The target was DUF4188 domain-containing protein, with the sequence: MSSIIPQRMTAEIDGDFVVFLIGMRINKWWLPHKWVPVSRAMFRMLKELENSASDDTGFLGVERAGSVFIQYWRSFDHLETYARAGDHEHWPAWARFNALLGKTRGDVGIWHETYLVKAGSYENVYSGMPPFGLGKAMEPQGGLVPATGSREAARDRLRSQ

The starting minibinder was: GFPFSFRDDQYDFMEKIFDLIEEFYNDEMDVEDFIEEFLELAREFFGDNHDEFEELFRKLMGDGDDDDDDDEDKKDKKKKIIKAALLLLFFFMD

Predicted starting complex, target first:
């Protein structure tokens, strides 16, 4: 994770997966009583997920890009099951999160986007990166390999029907 | 920059930061104690980069510290410090 790989790398992923983007916007940074509880709840949920076994939760990994968390999930059912669970250590998962958001009256913004990815409907290339993103999330399936010719095959997959 | 993924120590760091900001906002901690505690947490977490972190934190708080001698400026100073802490955390943790 901390060491970069100077080569062009790629990863082939078996099966379907889900990309879930979720982000926060602190609309009034000078009111920490509004945004701290929301931020704390977000980080607690991520900590729980990162400490979980993927076979149990379907959570494959997360990357942070600014105020956006990019999450990889095995399936939409796994994501929804976690989102609706009330018995995790950071109870309530989304129920408490939504209640906290309501209290802010828009002083904290939240958004998410969910993408269902069919097997083969992706491409990835990493140059001068540590293990990252989708390639890191799928490490148990073989992980990152040098991108010798595989990018052209991935592009062909995206073009085919 | 820093790695883009979180570890257990990063989550523990953020919990402590959230506690500290809440205590400071609620007047349970004065300015000097907040700065000392915040920089100690940053020193423990960022290690090799703590001098750079501290230098940027002081710059983000600005020249207002030189002029803040009265009680009327306490609210504005508190806001500046919270803003500096947020900007620095965003920069160094991203």
């Amino acid at each position: 994770m901390s060491s970069i790989i100077p080569q062009r790398m790629t990863a082939e992923i078996d099966g379907d997966f889900v990309v879930f983007l979720i982000g926060m916007r602190i609309n009034k940074w000078w009111l920490p009583h509004k945004w701290v509880p929301v931020s704390r709840a977000m980080f607690r949920m991520l900590k729980e997920l990162e400490n979980s076994a993927s076979d149990d939760t379907g959570f494959l990994g997360v990357e942070r890009a600014g105020s956006v968390f990019i999450q990889y999930w095995r399936s939409f059912d796994h994501l929804e099951t976690y989102a609706r669970a009330g018995d995790h250590e950071h109870w309530p998962a989304w129920a408490r999160f939504n209640a906290l958001l309501g209290k802010t009256r828009g002083d904290v913004g939240i958004w998410h986007e969910t993408y269902l990815v069919k097997a083969g409907s992706y491409e990835n290339v990493y140059s001068g990166m540590p293990p990252f993103g989708l390639g890191k999330a799928m490490e148990p399936q073989g992980g990152l390999v040098p991108a010798t010719g595989s990018r052209e095959a991935a592009r062909d997959r995206l073009r085919s029907q | 920059g820093f790695p883009f993924s979180f570890r257990d120590d990063q989550y523990d760091f953020m919990e402590k930061i959230f506690d500290l900001i809440e205590e400071f906002y609620n007047d349970e901690m004065d300015v000097e104690d907040f700065i000392e505690e915040f920089l100690e947490l940053a020193r423990e977490f960022f290690g090799d980069n703590h001098d750079e972190f501290e230098e940027l934190f002081r710059k983000l708080m600005g020249d207002g510290d030189d002029d803040d001698d009265d009680d009327e400026d306490k609210k504005d100073k508190k806001k500046k410090i919270i803003k500096a802490a947020l900007l620095l955390l965003f920069f160094f943790m991203d």

All structures and binding changes described here came from a computer model's assessment of predicted interfaces, and none was measured.

## Mutant 1: positions 1 and 10

The binder received serine in place of Gly1 and methionine in place of Gln10, neither of which had steadily touched the target. The pair was predicted to improve binding, and this mutant became the incumbent. Ser1 grazed target Ser2, while Met10 lay against target Phe43. Covering that aromatic ring may have helped, although the mutations were not tested separately.

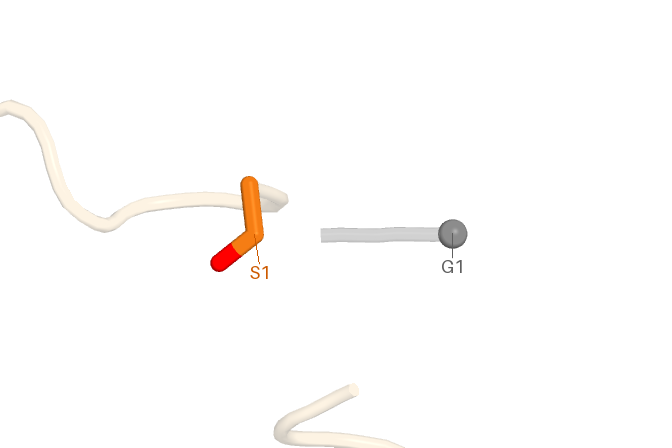
Serine in place of Gly1, in a close-up scheme of gray for old side chains, orange for new and blue for the target, which here is too distant to draw. Throughout, dashed lines are the polar contacts of just the one model drawn; the text goes by what most predictions agree on, which may be fewer bonds.

## Mutant 2: positions 14, 15, 21 and 94

This mutant had lysine in place of Met14, aspartate in place of Glu15, valine in place of Ile21 and alanine in place of Asp94. On the target, Met14 had touched Phe43, Glu15 had formed salt bridges with Arg40 and Arg44, Ile21 had met Pro32 and Trp35, and Asp94 had bonded to Arg64 and the Gly66 backbone. A large predicted loss followed. The model could not place the binder reliably, so a charge beside Phe43 and a shortened acid were only suspects.

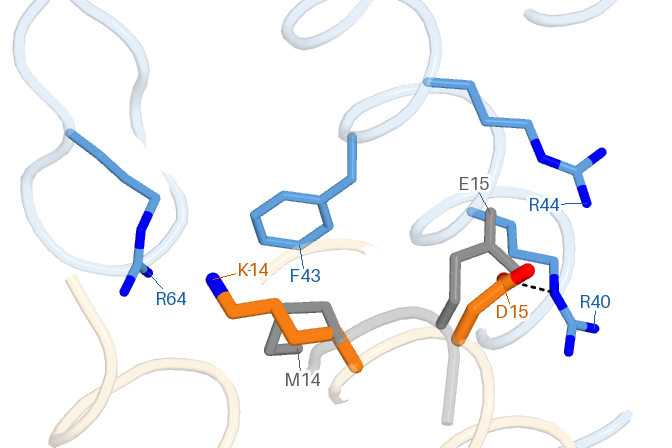
Aspartate in place of Glu15 and lysine in place of Met14, with target Arg40, Phe43, Arg44 and Arg64.

## Mutant 3: positions 8, 17, 46 and 67

The mutations were asparagine in place of Asp8, valine in place of Ile17, tyrosine in place of Phe46 and alanine in place of Asp67. Of these, only Asp8 had reached the target, brushing Lys47 and Asn51. The mutant scored above the incumbent and replaced it. Asn8 hydrogen-bonded to target Asn51, and binder Arg7 gained bonds to target Glu63 and the Val62 backbone. These polar links may have contributed, but indirect effects from the other mutations remained possible.

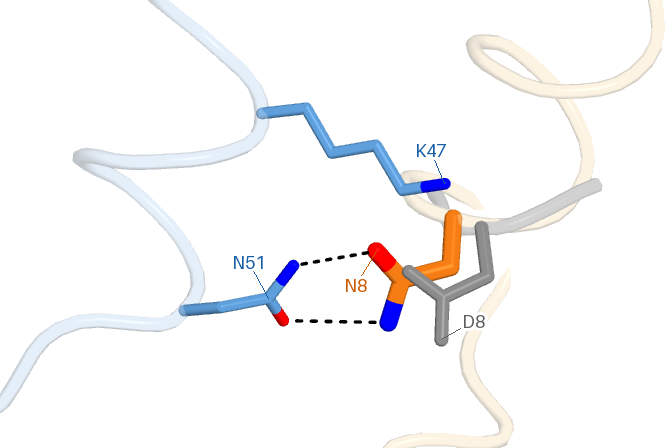
Asparagine in place of Asp8, with target Lys47 and Asn51.

## Mutant 4: positions 25 and 79

Next came histidine in place of Tyr25 and leucine in place of Lys79. Tyr25 had rested on target Pro32 and His33, hydrogen-bonding to the latter, and Lys79 had lain along target Trp29 and Trp30. Predicted binding was essentially unchanged, and the incumbent stayed. His25 kept only Pro32, while Leu79 kept both tryptophans, suggesting that lysine's hydrocarbon stem had supplied that contact.

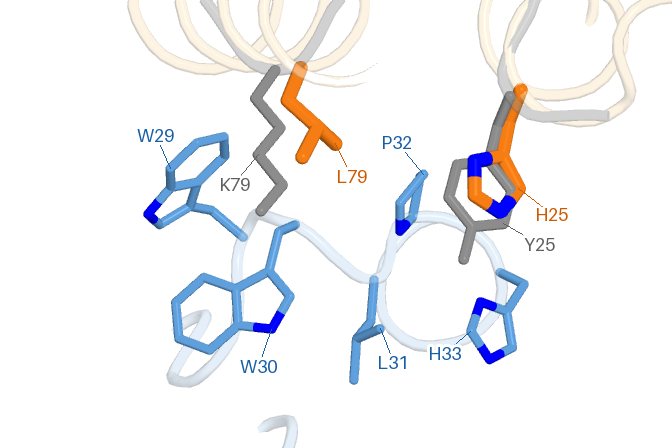
Histidine in place of Tyr25 and leucine in place of Lys79, with target Trp29 through His33.

## Mutant 5: positions 7 and 11

The binder took asparagine in place of Arg7 and phenylalanine in place of Tyr11. Arg7 had bonded to target Glu50, Glu63 and Val62 while sitting near the like-charged Lys136. Tyr11 had covered target Phe43, Leu46, Lys47 and Glu50, with a hydrogen bond to Glu50. The mutant scored level with the incumbent and was not kept. Asn7 lost contact, but Phe11 retained the same neighbors, so the ring probably mattered more than the hydroxyl.

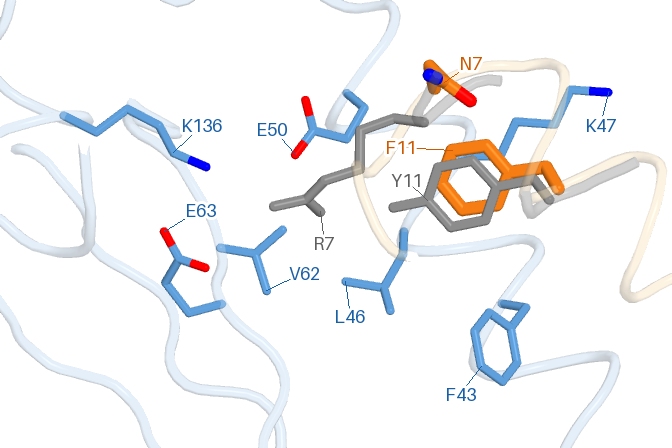
Phenylalanine in place of Tyr11 and asparagine in place of Arg7, with target residues including Phe43, Glu50 and Glu63.

## Mutant 6: positions 4 and 86

This mutant carried leucine in place of Phe4, which had no stable contact, and methionine in place of Leu86, which had touched target Ile26, Trp29 and Trp35. The combination was predicted to boost binding and became the incumbent. Leu4 reached target Glu50, Met86 kept the same partners, and binder Ser1 settled against target Pro130. Either the added N-terminal contacts or flexible methionine's fit among the tryptophans could have been responsible.

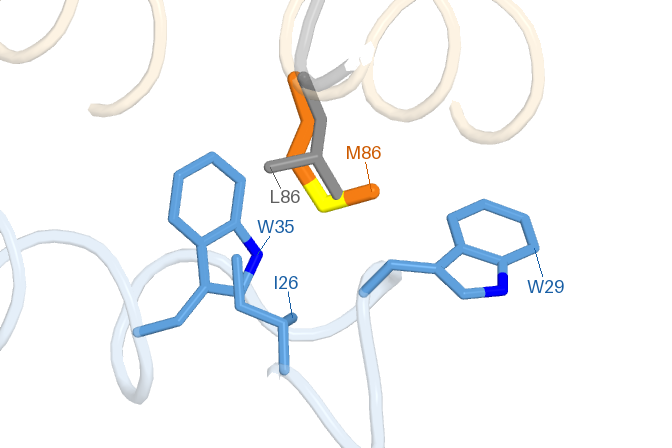
Methionine in place of Leu86, with target Ile26, Trp29 and Trp35.

## Mutant 7: positions 90 and 91

Here the binder had glutamate in place of Phe90 and aspartate in place of Phe91. Phe90 had nestled among target Ile26, Trp35, Phe43, Gly66 and Ser67, its backbone bonded to Arg64, and Phe91 had touched Gly66. The mutations were predicted to impair binding and were dropped. Glu90 only skimmed Arg64, and Asp91 made no lasting contact. The acids were probably poor substitutes for rings on this largely nonpolar surface.

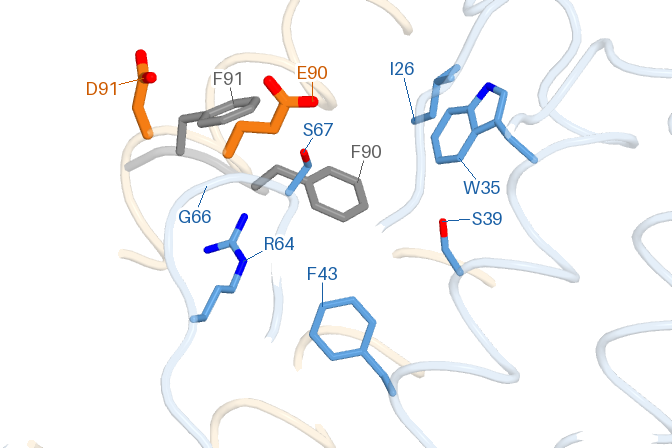
Glutamate in place of Phe90 and aspartate in place of Phe91, with target residues including Ile26, Trp35, Phe43 and Gly66.

## Mutant 8: positions 8 and 86

The mutations were leucine in place of Asn8, the partner of target Asn51, and aspartate in place of Met86, the neighbor of target Ile26, Trp29 and Trp35. This mutant scored below the incumbent. Leu8 touched Asn51 without a hydrogen bond, and Asp86 retained only Trp35. A short, charged side chain likely suited that hydrophobic patch poorly, though either mutation could have contributed.

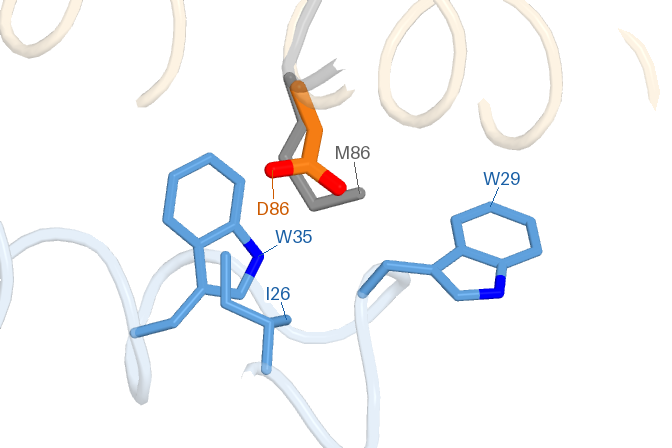
Aspartate in place of Met86, with target Ile26, Trp29 and Trp35.

## Mutant 9: positions 7, 79, 90 and 91

This mutant combined lysine in place of Arg7, glutamate in place of Lys79, isoleucine in place of Phe90 and tryptophan in place of Phe91. On the target, Arg7 had paired with Glu50, Lys79 had touched Trp29 and Trp30, Phe90 had spanned the patch around Trp35 and Phe43, and Phe91 had met Gly66. The result was a predicted loss. Lys7 preserved the salt bridge, but Glu79 lost Trp29, Trp91 lost contact, and Ile90 no longer reached Ile26, Trp35 or Phe43. Hydrophobicity without phenylalanine's reach may have been insufficient at position 90.

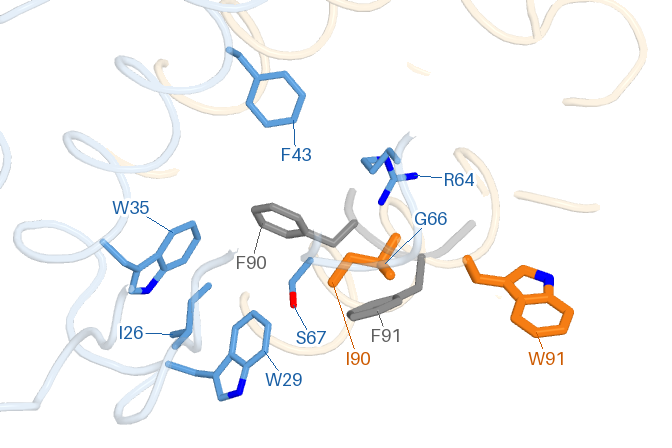
Isoleucine in place of Phe90 and tryptophan in place of Phe91, with target residues including Ile26, Trp35, Phe43 and Gly66.

## Mutant 10: positions 3, 15, 19 and 21

The binder received serine in place of Pro3, arginine in place of Glu15, glutamate in place of Asp19 and valine in place of Ile21. Pro3 had made no regular contact, both acids had paired with target Arg40, Glu15 also with Arg44, and Ile21 had touched target Pro32. The mutant scored far below the incumbent. No trustworthy complex emerged, but repulsion between Arg15 and the target arginines was a plausible cause.

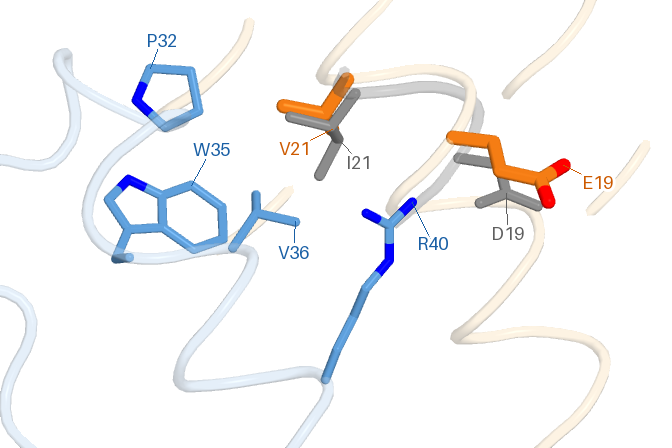
Valine in place of Ile21 and glutamate in place of Asp19, with target Pro32, Trp35, Val36 and Arg40.

## Mutant 11: positions 22 and 79

This mutant had lysine in place of Glu22, which had touched target Val36 and paired with Arg40, and aspartate in place of Lys79, which had lain on target Trp29 and Trp30. The pair was predicted to diminish binding. Lys22 lost both partners, and Asp79 kept only Trp29. Charge reversal near Arg40 and a shorter stem beside the tryptophans may both have been costly.

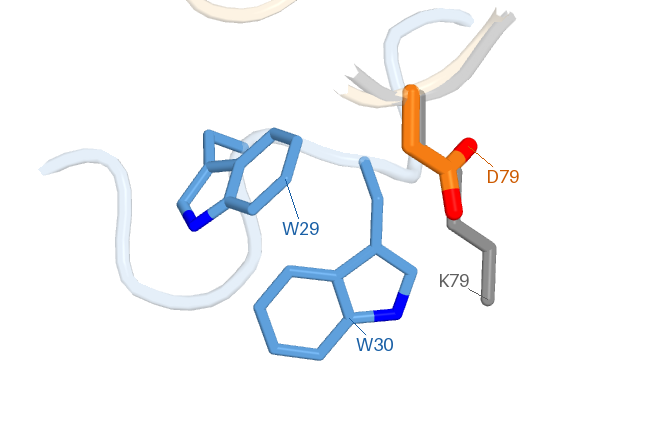
Aspartate in place of Lys79, with target Trp29 and Trp30.

## Mutant 12: positions 22 and 82

The mutations were aspartate in place of Glu22, which had engaged target Val36 and Arg40, and leucine in place of Ile82, which had touched target Pro32. Predicted binding held steady, so the incumbent remained. Asp22 lost Val36 but kept the salt bridge, and Leu82 still met Pro32. Charge appeared to matter more than length at position 22.

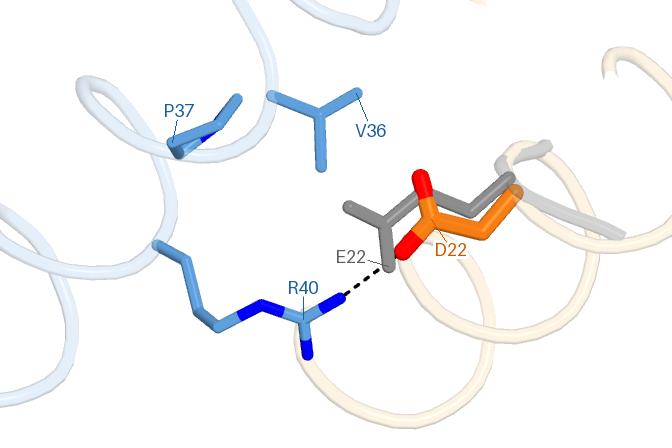
Aspartate in place of Glu22, with target Val36, Pro37 and Arg40.

## Mutant 13: positions 83, 86, 90 and 94

The binder took leucine in place of both Lys83 and Met86, glutamate in place of Phe90 and asparagine in place of Asp94. On the target, Lys83 had touched Trp29, Met86 and Phe90 had shared Ile26 and Trp35 among other partners, and Asp94 had grazed Arg64. These changes were predicted to impair binding. Leu83 kept Trp29 and Asn94 bonded to the Gly66 backbone, but Leu86 held only Trp35 and Glu90 made just glancing contacts. As in mutant 7, uncovering the nonpolar patch was a likely cause.

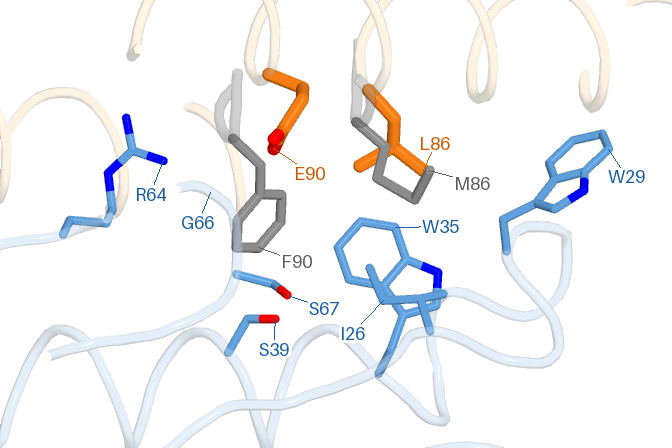
Glutamate in place of Phe90 and leucine in place of Met86, with target residues including Ile26, Trp29 and Trp35.

## Mutant 14: positions 8, 10, 86 and 94

This mutant carried serine in place of Asn8, glutamine in place of Met10, leucine in place of Met86 and asparagine in place of Asp94. Asn8 had bonded to target Asn51, Met10 no longer had a steady partner, Met86 had touched target Ile26, Trp29 and Trp35, and Asp94 had brushed target Arg64. It scored below the incumbent. Leu86 kept those partners, but Ser8 lost the hydrogen bond, and binder Ser1, Phe2 and Leu4 lost contacts. A looser N-terminus may have contributed, though no single cause stood out.

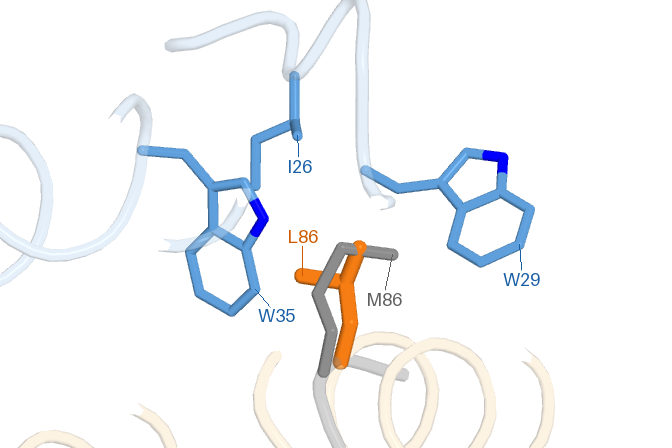
Leucine in place of Met86, with target Ile26, Trp29 and Trp35.

## Mutant 15: positions 18 and 94

The mutations were aspartate in place of Phe18, which had lain across target Val36, Ser39, Arg40 and Phe43, and asparagine in place of Asp94, which had skimmed target Arg64. Binding was predicted to diminish sharply. Asp18 hydrogen-bonded to Ser39 and the Arg40 backbone, and Asn94 to the Arg64 backbone. However, Asp18 did not reach Phe43, and binder Glu15 lost its salt bridge to Arg40. The new bonds apparently could not make up for the missing ring.

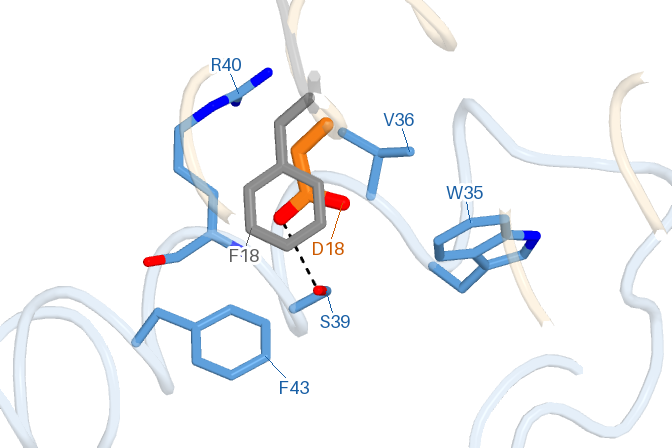
Aspartate in place of Phe18, with target Trp35, Val36, Ser39, Arg40 and Phe43.

## Mutant 16: positions 2 and 15

Here the binder had leucine in place of Phe2, which had touched target Met1, and lysine in place of Glu15, which had bridged target Arg40 and Arg44. A predicted loss resulted. Leu2 brushed target Ser2 and Lys136, and Lys15 only grazed Arg40. Together with mutant 10, this suggested that the arginines disfavored a positive charge at position 15.

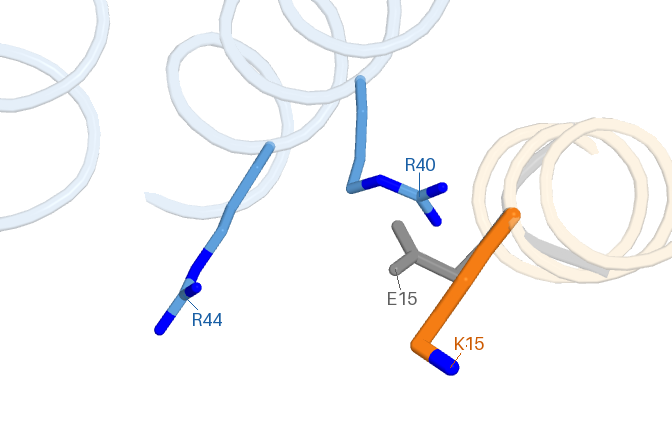
Lysine in place of Glu15, with target Arg40 and Arg44.

## Mutant 17: positions 18, 21, 22 and 91

This mutant combined isoleucine in place of Phe18, leucine in place of Ile21, lysine in place of Glu22 and histidine in place of Phe91. The first three had lined the target helix from Pro32 to Phe43, and Phe91 had touched target Gly66. The predicted loss was large, and the binding geometry was too uncertain to interpret. Removing the ring at position 18 while reversing a charge near Arg40 may have undermined the interface.

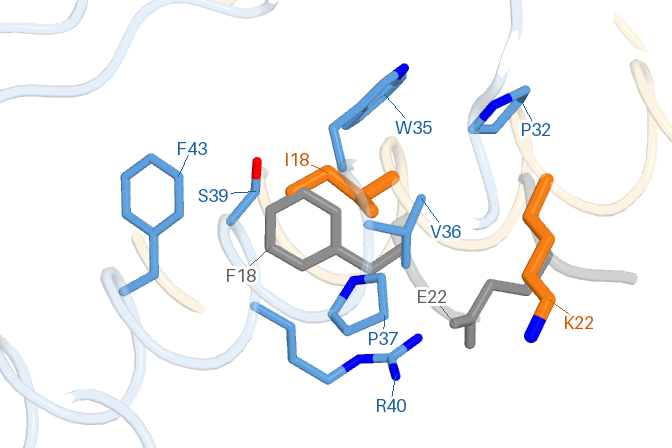
Isoleucine in place of Phe18 and lysine in place of Glu22, with target residues including Val36, Arg40 and Phe43.

## Mutant 18: positions 4 and 18

The binder received asparagine in place of Leu4, which had touched target Glu50, and glutamate in place of Phe18, which had covered target Val36, Ser39, Arg40 and Phe43. The mutant scored far below the incumbent. Asn4 bonded to the Glu50 backbone and Glu18 to Ser39, but Glu18 missed Phe43, and binder Glu22 lost its salt bridge to Arg40. As with aspartate, an acid here seemed to sacrifice nonpolar contact and disturb a neighboring ion pair.

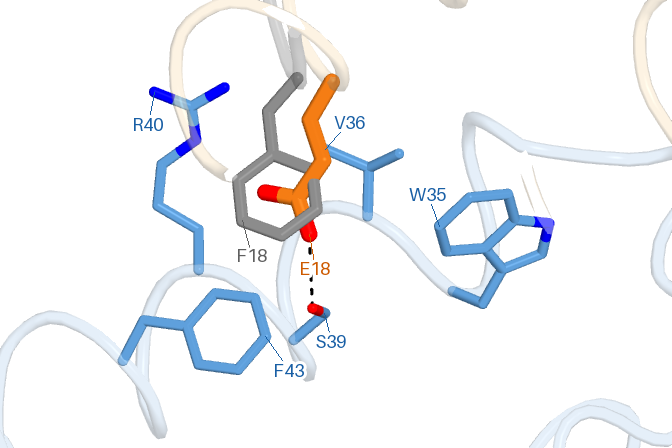
Glutamate in place of Phe18, with target Trp35, Val36, Ser39, Arg40 and Phe43.

## What the predictions favored

The best design was mutant 6, which also carried the mutations of mutants 1 and 3. It scored far above the starting binder, with a confidently predicted interface.

Its sequence was: SFPLSFRNDMYDFMEKVFDLIEEFYNDEMDVEDFIEEFLELAREFYGDNHDEFEELFRKLMGDGDDADDDDEDKKDKKKKIIKAAMLLLFFFMD

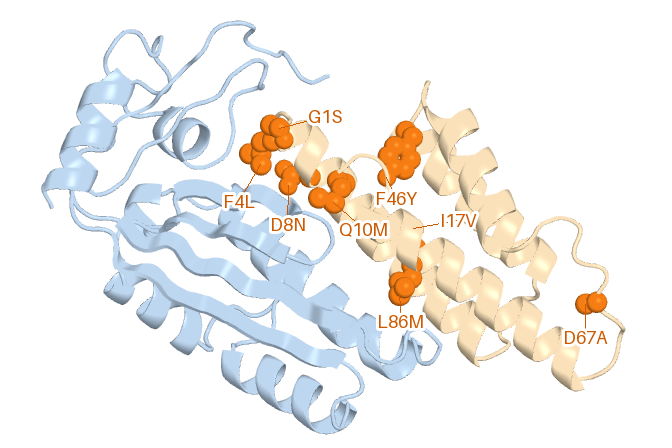
The final complex, with the target in pale blue, the binder in pale orange and side chains that differ from the start as orange spheres.

The predictions favored a hydrophobic center, with binder Phe18 against target Val36 and Phe43, and binder Phe90 among target Ile26, Trp35 and Phe43. Every mutant lacking either ring scored lower, and far lower when Phe18 was gone, though each carried other mutations too. Methionine at binder position 86 and an aromatic ring at 11 extended this surface, while lysine or leucine at 79 covered target Trp29 and Trp30.

Around that center, the model preferred acids facing target Arg40 and Arg44: glutamate at binder position 15, and glutamate or aspartate at 22, with Asp19 alongside in the best design. Asparagine at 8, bonded to target Asn51, and leucine at 4, beside target Glu50, accompanied predicted gains. The changes to avoid, by these predictions, were positive charges at binder positions 15 and 22, acids at 18, 79, 86 and 90, and trading an interface phenylalanine for a smaller side chain, even one that made new hydrogen bonds.